# Nanobody substitutions against a Nocardia sigma 54 modulation/S30EA-like ribosomal protein

Target, the Nocardia sigma 54 modulation/S30EA-like ribosomal protein: MQIQVNTDSTITGSADLVQQAEATIGTHLERFADQLTRVEVHLSDQNGAKGGSDDIKCVLEARPAGQPPVVVTHRAGSVEASYTGAAEEMNRLLTSRYGKLRHTKGGESIRHLPVD

Starting binder, a 119-residue nanobody (VHH): QVQLQESGGGLVQAGGSLRLSCAASGYSVSDAINAWYRQAPGKEREFVAAIGVFGGTEYADSVKGRFTISRDNAKNTVYLQMNSLKPEDTAVYYCAAEWPFSGGNKVYWGQGTQVTVSS

The site spans target strand residues Glu40, His42, Val59, Glu61, Arg63 and Val70 to Thr73, the loop from Gly66 to Pro69, helical Arg97, and Leu113 and Val115 near the C terminus. Binder CDR2 meets the region around Glu61, CDR1 and CDR3 converge on Val71, and framework residues cover parts of the loop and tail.

Numbering is sequential along each chain rather than by an antibody scheme, and all substitutions are in the binder. All structures and binding effects here are predicted by computation, and none has been measured. The baseline is the best design so far, initially the starting sequence.

## 1. p.Phe54Lys

The p.Phe54Lys substitution is predicted to be severely damaging. In the baseline, this CDR2 phenylalanine rests against target Glu40, His42, Val59 and Glu61, whereas the lysine design has no reliable binding geometry. A positive charge might seem suited to two glutamates, but it apparently cannot replace a broad, flat ring.

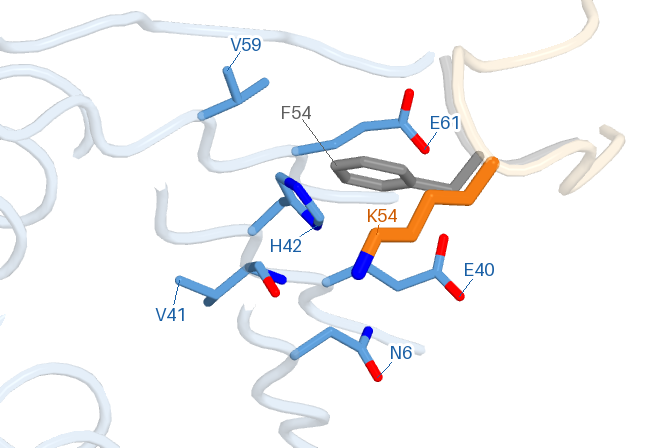
Close-up of p.Phe54Lys overlaid on the baseline pose, with the old side chain gray, the new one orange and target residues, including Glu40, His42, Val59 and Glu61, blue. Here and below, any dashes link polar atoms that lie close in one sampled model; the text goes by what most predictions agree on, which may be fewer bonds.

## 2. p.Val53Asn

Introducing p.Val53Asn is predicted to destabilize the complex greatly. Binder Val53, in CDR2, forms a backbone hydrogen bond to target Glu61. Asparagine could in principle keep that bond, yet the design cannot be placed confidently, suggesting that valine's branched, nonpolar side chain also matters.

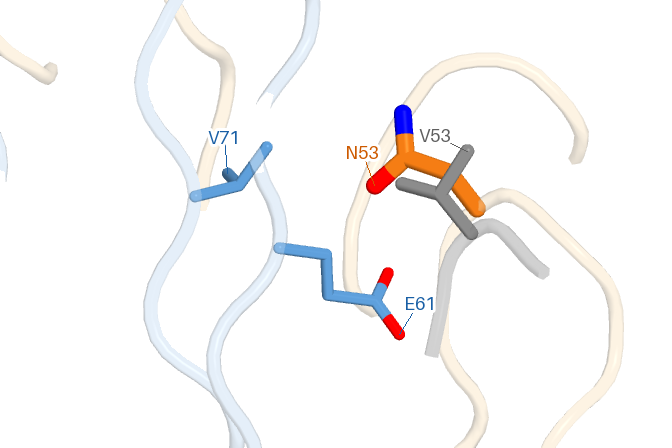
The p.Val53Asn substitution beside target Glu61 and Val71.

## 3. p.Phe54Asn

The design carrying p.Phe54Asn is predicted to form a far less stable complex. A short amide replaces the ring lying across target Glu40, His42, Val59 and Glu61, and no dependable pose emerges. Asparagine probably offers too little nonpolar surface to cover these strands.

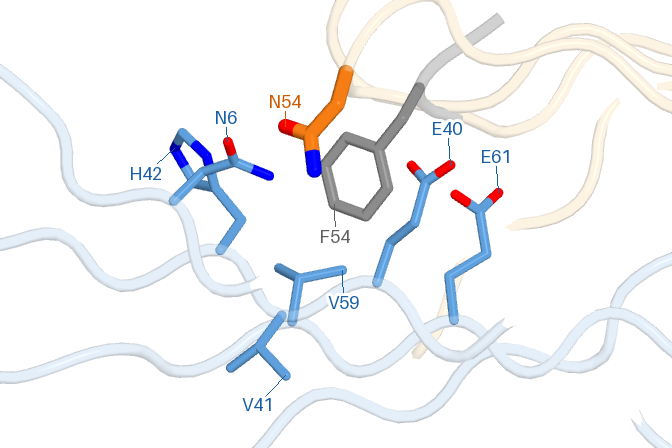
View of p.Phe54Asn with target Glu40, His42, Val59 and Glu61.

## 4. p.Gly52Met

In CDR2, p.Gly52Met is predicted to be highly damaging. The glycine only grazes target Glu61 and Pro69, but with methionine the binder's placement becomes uncertain. Glycine may be valuable because it takes up little room or permits an unusual backbone conformation.

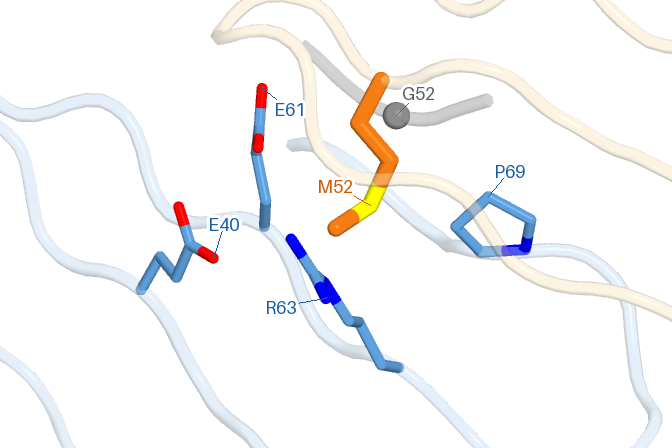
Target Glu40, Glu61, Arg63 and Pro69 around p.Gly52Met.

## 5. p.Pro100Leu

The CDR3 substitution p.Pro100Leu is predicted to destabilize the complex. Proline lies along target Val71, Val72 and Thr73, while leucine retains only Val71. The compact, rigid ring seems to fit this strand better than a larger, more flexible hydrophobic group.

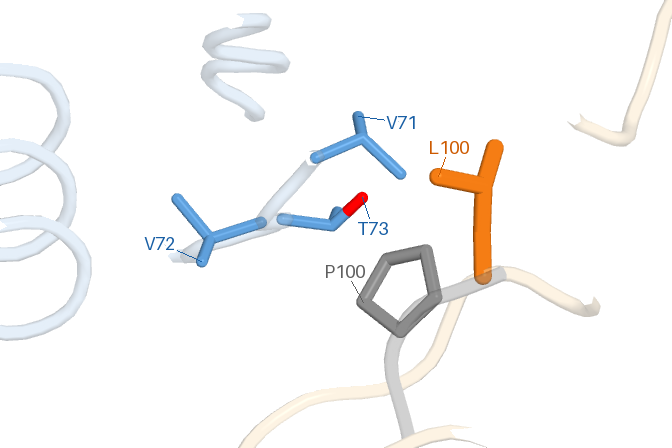
Close-up of p.Pro100Leu with target Val71, Val72 and Thr73.

## 6. p.Ala96Ser

At the base of CDR3, p.Ala96Ser is predicted to be tolerated, with essentially no change. Neither side chain contacts the target consistently. Binder Val53 picks up packing against target Val71 without evident benefit, and the baseline keeps alanine.

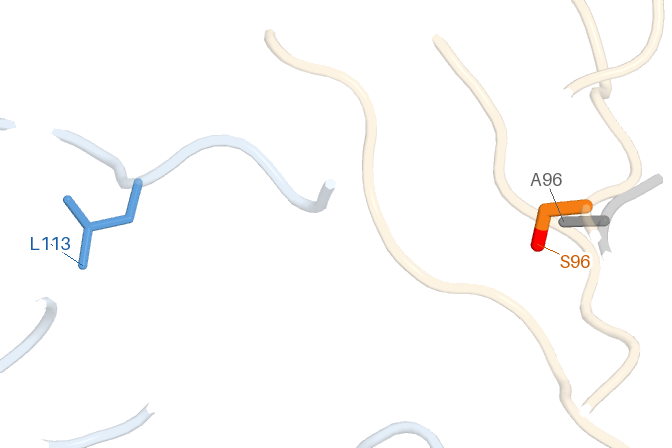
The p.Ala96Ser substitution shown with target Leu113.

## 7. p.Phe54Glu

Strong destabilization is predicted for p.Phe54Glu. The ring that covers target His42 and Val59 is gone, and the complex cannot be modelled with confidence. Repulsion from target Glu40 and Glu61 may add to the cost of losing that packing.

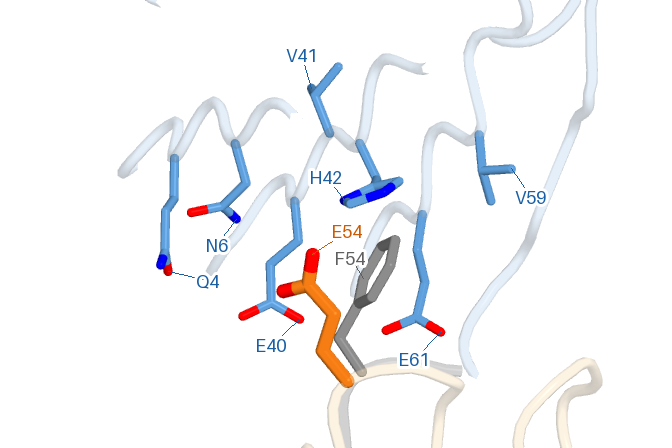
Overlay of p.Phe54Glu on the baseline pose, including target Glu40, His42, Val59 and Glu61.

## 8. p.Gly52Asn

The p.Gly52Asn substitution is predicted to be very damaging. Glycine's light contact with target Glu61 and Pro69 gives way to an unresolved binding mode. Since a polar amide fares as poorly as methionine, limited space is a likelier cause than polarity.

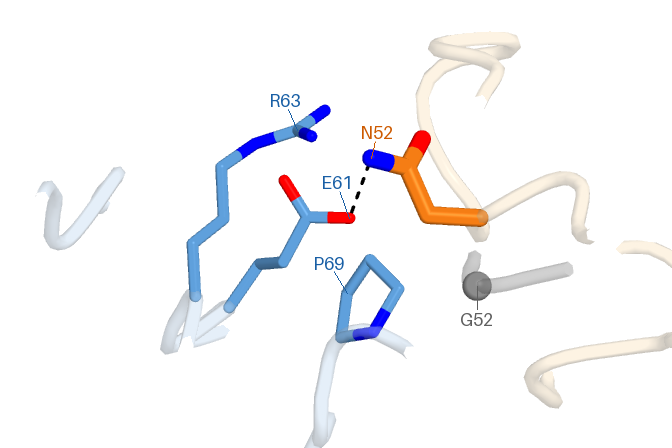
View of p.Gly52Asn near target Glu61, Arg63 and Pro69.

## 9. p.Ile33Val

In CDR1, p.Ile33Val is predicted to be advantageous, and this design becomes the baseline. Valine, one carbon smaller, keeps isoleucine's contacts with target Pro69 and Val71 but drops Val70. Binder Ala50 shifts from target Pro69 to Pro68, while binder Val53 and Glu58 gain packing against target Val71 and Pro69, respectively. The smaller side chain may let neighbouring CDR2 settle more comfortably.

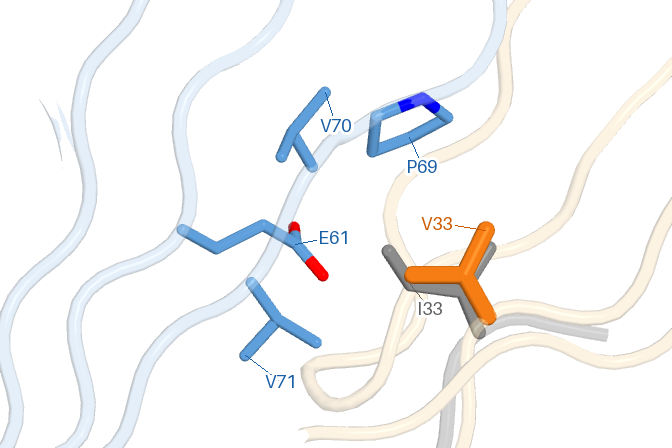
Target Glu61, Pro69, Val70 and Val71 around p.Ile33Val.

## 10. p.Glu98Asp

Adding p.Glu98Asp is predicted to stabilize the complex, and it joins Val33 in the baseline. This CDR3 position keeps its salt bridge to target Arg97 and now also touches target Leu113. Binder Tyr37 and Val107 pack against that leucine, as in the starting design, and binder Trp109 gains a hydrogen bond to the backbone of target Pro114. Contacts from binder Phe47 to target Gly66 and binder Glu58 to target Pro69 disappear. The shorter acid plausibly preserves the charge pair while accommodating the target's tail better.

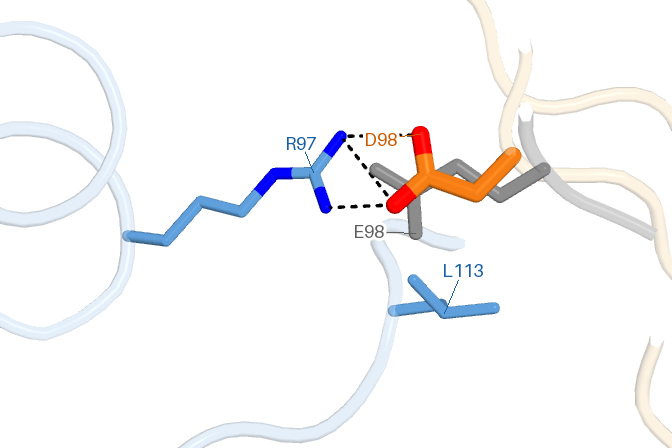
Close-up of p.Glu98Asp with target Arg97 and Leu113.

## 11. p.Pro100Leu

On the updated baseline, p.Pro100Leu is predicted to be severely damaging. Leucine again keeps target Val71 while losing Val72 and Thr73. In addition, binder Asp98 loses contact with target Leu113, and binder Asn105 loses both its hydrogen bond to the target Val71 backbone and its packing against target Leu93. Proline may therefore help organize the wider CDR3 loop.

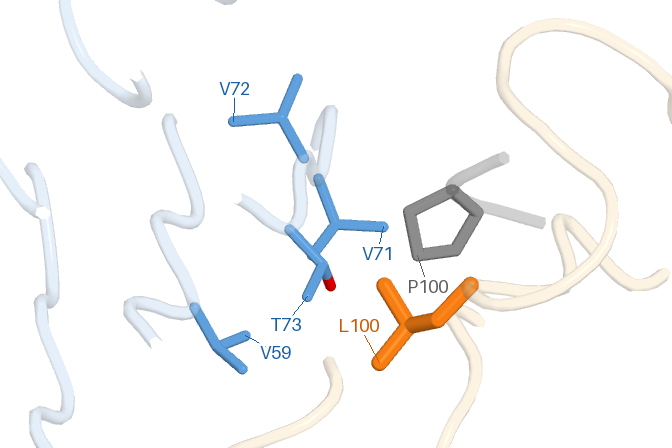
The p.Pro100Leu substitution beside target Val59, Val71, Val72 and Thr73.

## 12. p.Gly52Ile

With p.Gly52Ile, the complex is predicted to be greatly destabilized. Glycine sits at the edge of contact with target Glu61 and Pro69, and the isoleucine design yields no trustworthy pose. A bulky, branched residue could crowd this spot or strain the loop.

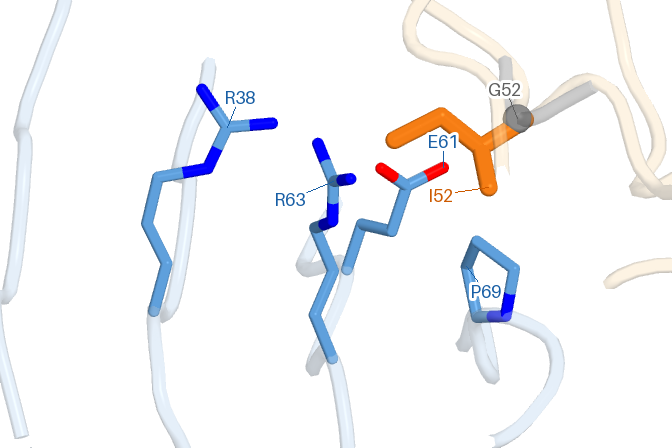
Overlay of p.Gly52Ile on the baseline pose, with target Arg38, Glu61, Arg63 and Pro69.

## 13. p.Trp99Tyr

The CDR3 substitution p.Trp99Tyr is predicted to be advantageous and is carried forward alongside Val33 and Asp98. Neither tryptophan nor the smaller tyrosine makes a persistent contact with the target, so the contacts do not explain the gain.

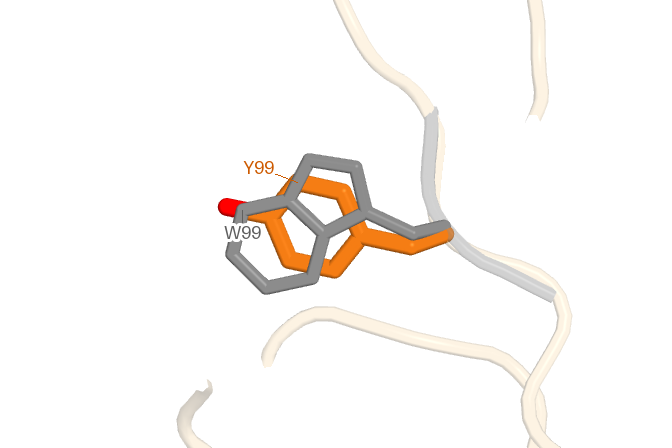
Close-up of p.Trp99Tyr, with no target residue near enough to be drawn.

## 14. p.Phe54His

The prediction for p.Phe54His is strongly damaging. Histidine still meets target His42 and Val59 but loses phenylalanine's contacts with Glu40 and Glu61. Aromatic character alone appears insufficient when the ring is smaller and more polar.

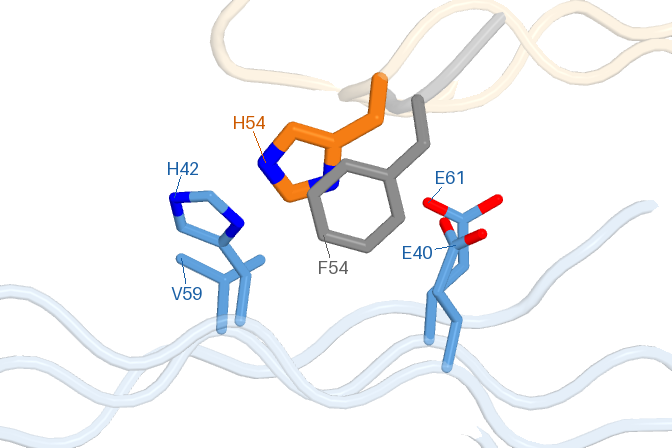
View of p.Phe54His with target Glu40, His42, Val59 and Glu61.

## 15. p.Gly52Val

Introducing p.Gly52Val is predicted to destabilize the complex sharply. Valine packs against target Glu61 and Pro69, which glycine only brushes. Binder Ala50 and Glu58 gain contact with target Pro69, and binder Phe54 gains a backbone hydrogen bond to target Glu61. However, binder Val33, Ala50 and Phe54 lose target Pro69, Pro68 and Glu40, respectively. The added bulk seems to create contacts at the expense of a better overall fit.

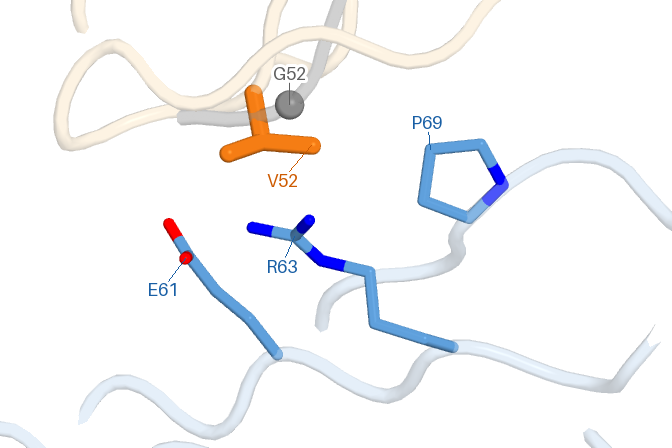
Target Glu61, Arg63 and Pro69 around p.Gly52Val.

## 16. p.Asp98Leu

The p.Asp98Leu substitution is predicted to be highly damaging. Leucine cannot form aspartate's salt bridge with target Arg97 and only skims target Pro69 and Val71. Binder Phe47 regains target Gly66, but binder Tyr37 and Pro100 lose target Leu113 and Thr73, respectively, and binder Thr57 loses its backbone hydrogen bond to target Arg63. The charge pair probably helps position the surrounding interface.

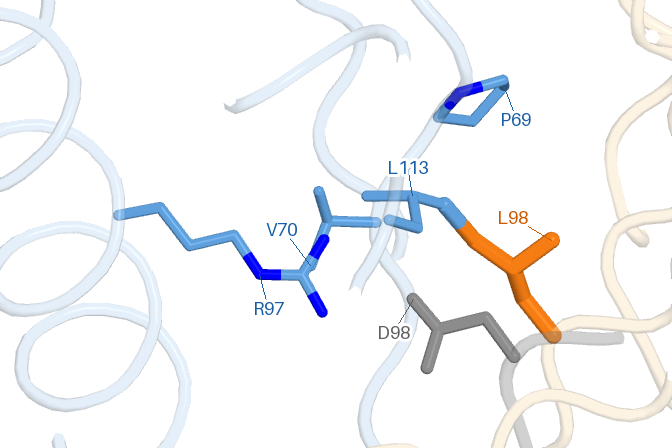
Close-up of p.Asp98Leu with target Pro69, Val70, Arg97 and Leu113.

## 17. p.Thr57Val

In CDR2, p.Thr57Val is predicted to be tolerated but neutral, so the baseline retains threonine. Both residues hydrogen bond to target Arg63 through their backbone. That may be why exchanging a hydroxyl for a similarly sized methyl group matters little.

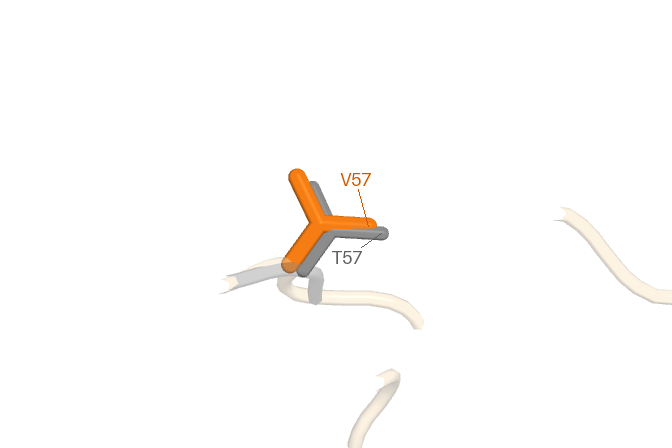
The p.Thr57Val substitution, with no target residue close enough to be shown.

## 18. p.Phe54Tyr

Destabilization is predicted for p.Phe54Tyr, although it is less severe than for the other replacements here. Tyrosine preserves packing with target His42 and Val59 but gives up Glu40 and Glu61. Keeping the six-membered ring likely limits the harm, while the added hydroxyl may fit poorly.

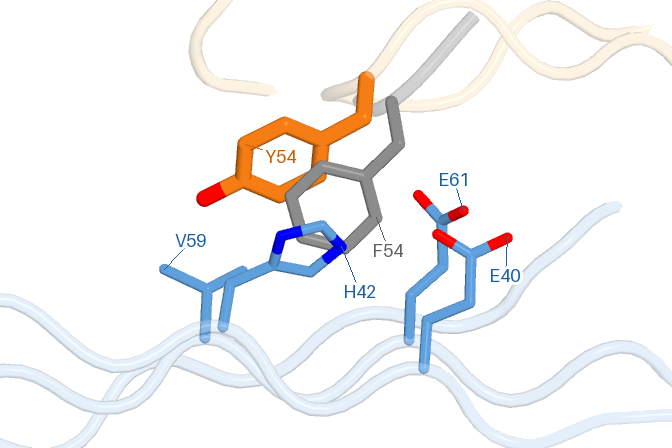
Target Glu40, His42, Val59 and Glu61 around p.Phe54Tyr.

## 19. p.Val33Asp

The CDR1 substitution p.Val33Asp is predicted to be severely damaging. Valine sits against target Pro69 and Val71, whereas the aspartate design has no convincing placement. Burying a charge against this nonpolar patch is probably costly.

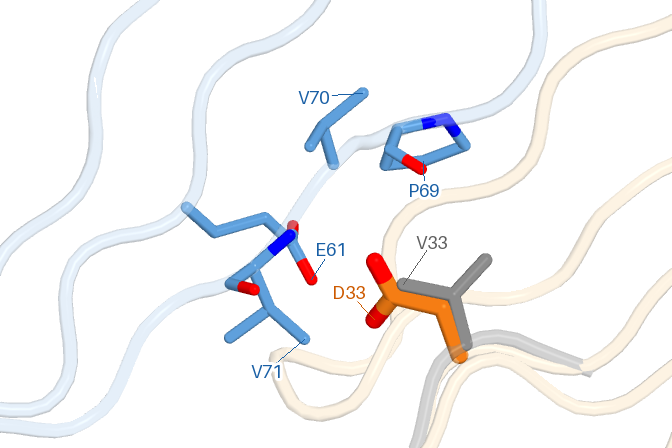
Overlay of p.Val33Asp on the baseline pose, with target Glu61, Pro69, Val70 and Val71.

## Final design

The best design overall is design 13, which combines p.Ile33Val, p.Glu98Asp and p.Trp99Tyr. It is predicted to form a far more stable complex than the starting nanobody, and its interface is modelled with confidence.

Final sequence: QVQLQESGGGLVQAGGSLRLSCAASGYSVSDAVNAWYRQAPGKEREFVAAIGVFGGTEYADSVKGRFTISRDNAKNTVYLQMNSLKPEDTAVYYCAADYPFSGGNKVYWGQGTQVTVSS

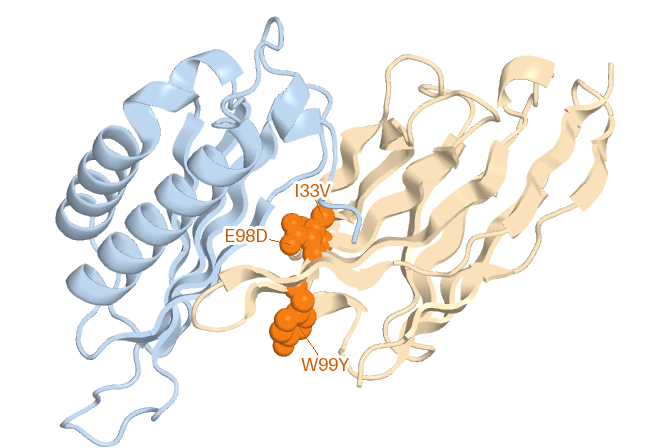
The whole final complex, with the target pale blue, the binder pale orange and the side chains that differ from the start as orange spheres.

## What this target wants from a binder

In CDR2, the predictions favor phenylalanine at binder position 54, spread across target Glu40, His42, Val59 and Glu61, together with glycine at 52 and valine at 53. In CDR1, they favor a small hydrophobic residue at 33 against target Pro69 and Val71, with valine ahead of isoleucine.

In CDR3, they favor an acid at binder position 98 to pair with target Arg97, preferably aspartate, and proline at 100 along target Val71 to Thr73. Tyrosine is preferred to tryptophan at binder position 99, for reasons the contacts leave open. Serine at 96 and valine at 57 make little difference.

Other modelled contacts complete the interface, although no substitution tests them. Binder Glu58 forms a salt bridge with target Arg63, and binder Asn105 hydrogen bonds to the target Val71 backbone. Binder Phe47 and Ala50 meet the target loop around Pro68, while binder Tyr37, Arg45, Val107 and Trp109 hold the target's tail from His112 to Val115.

The predictions argue against adding a side chain at binder position 52, placing asparagine at 53 or aspartate at 33, or putting leucine at 98 or 100. At position 54, they disfavor charged and polar replacements, even one as similar as tyrosine.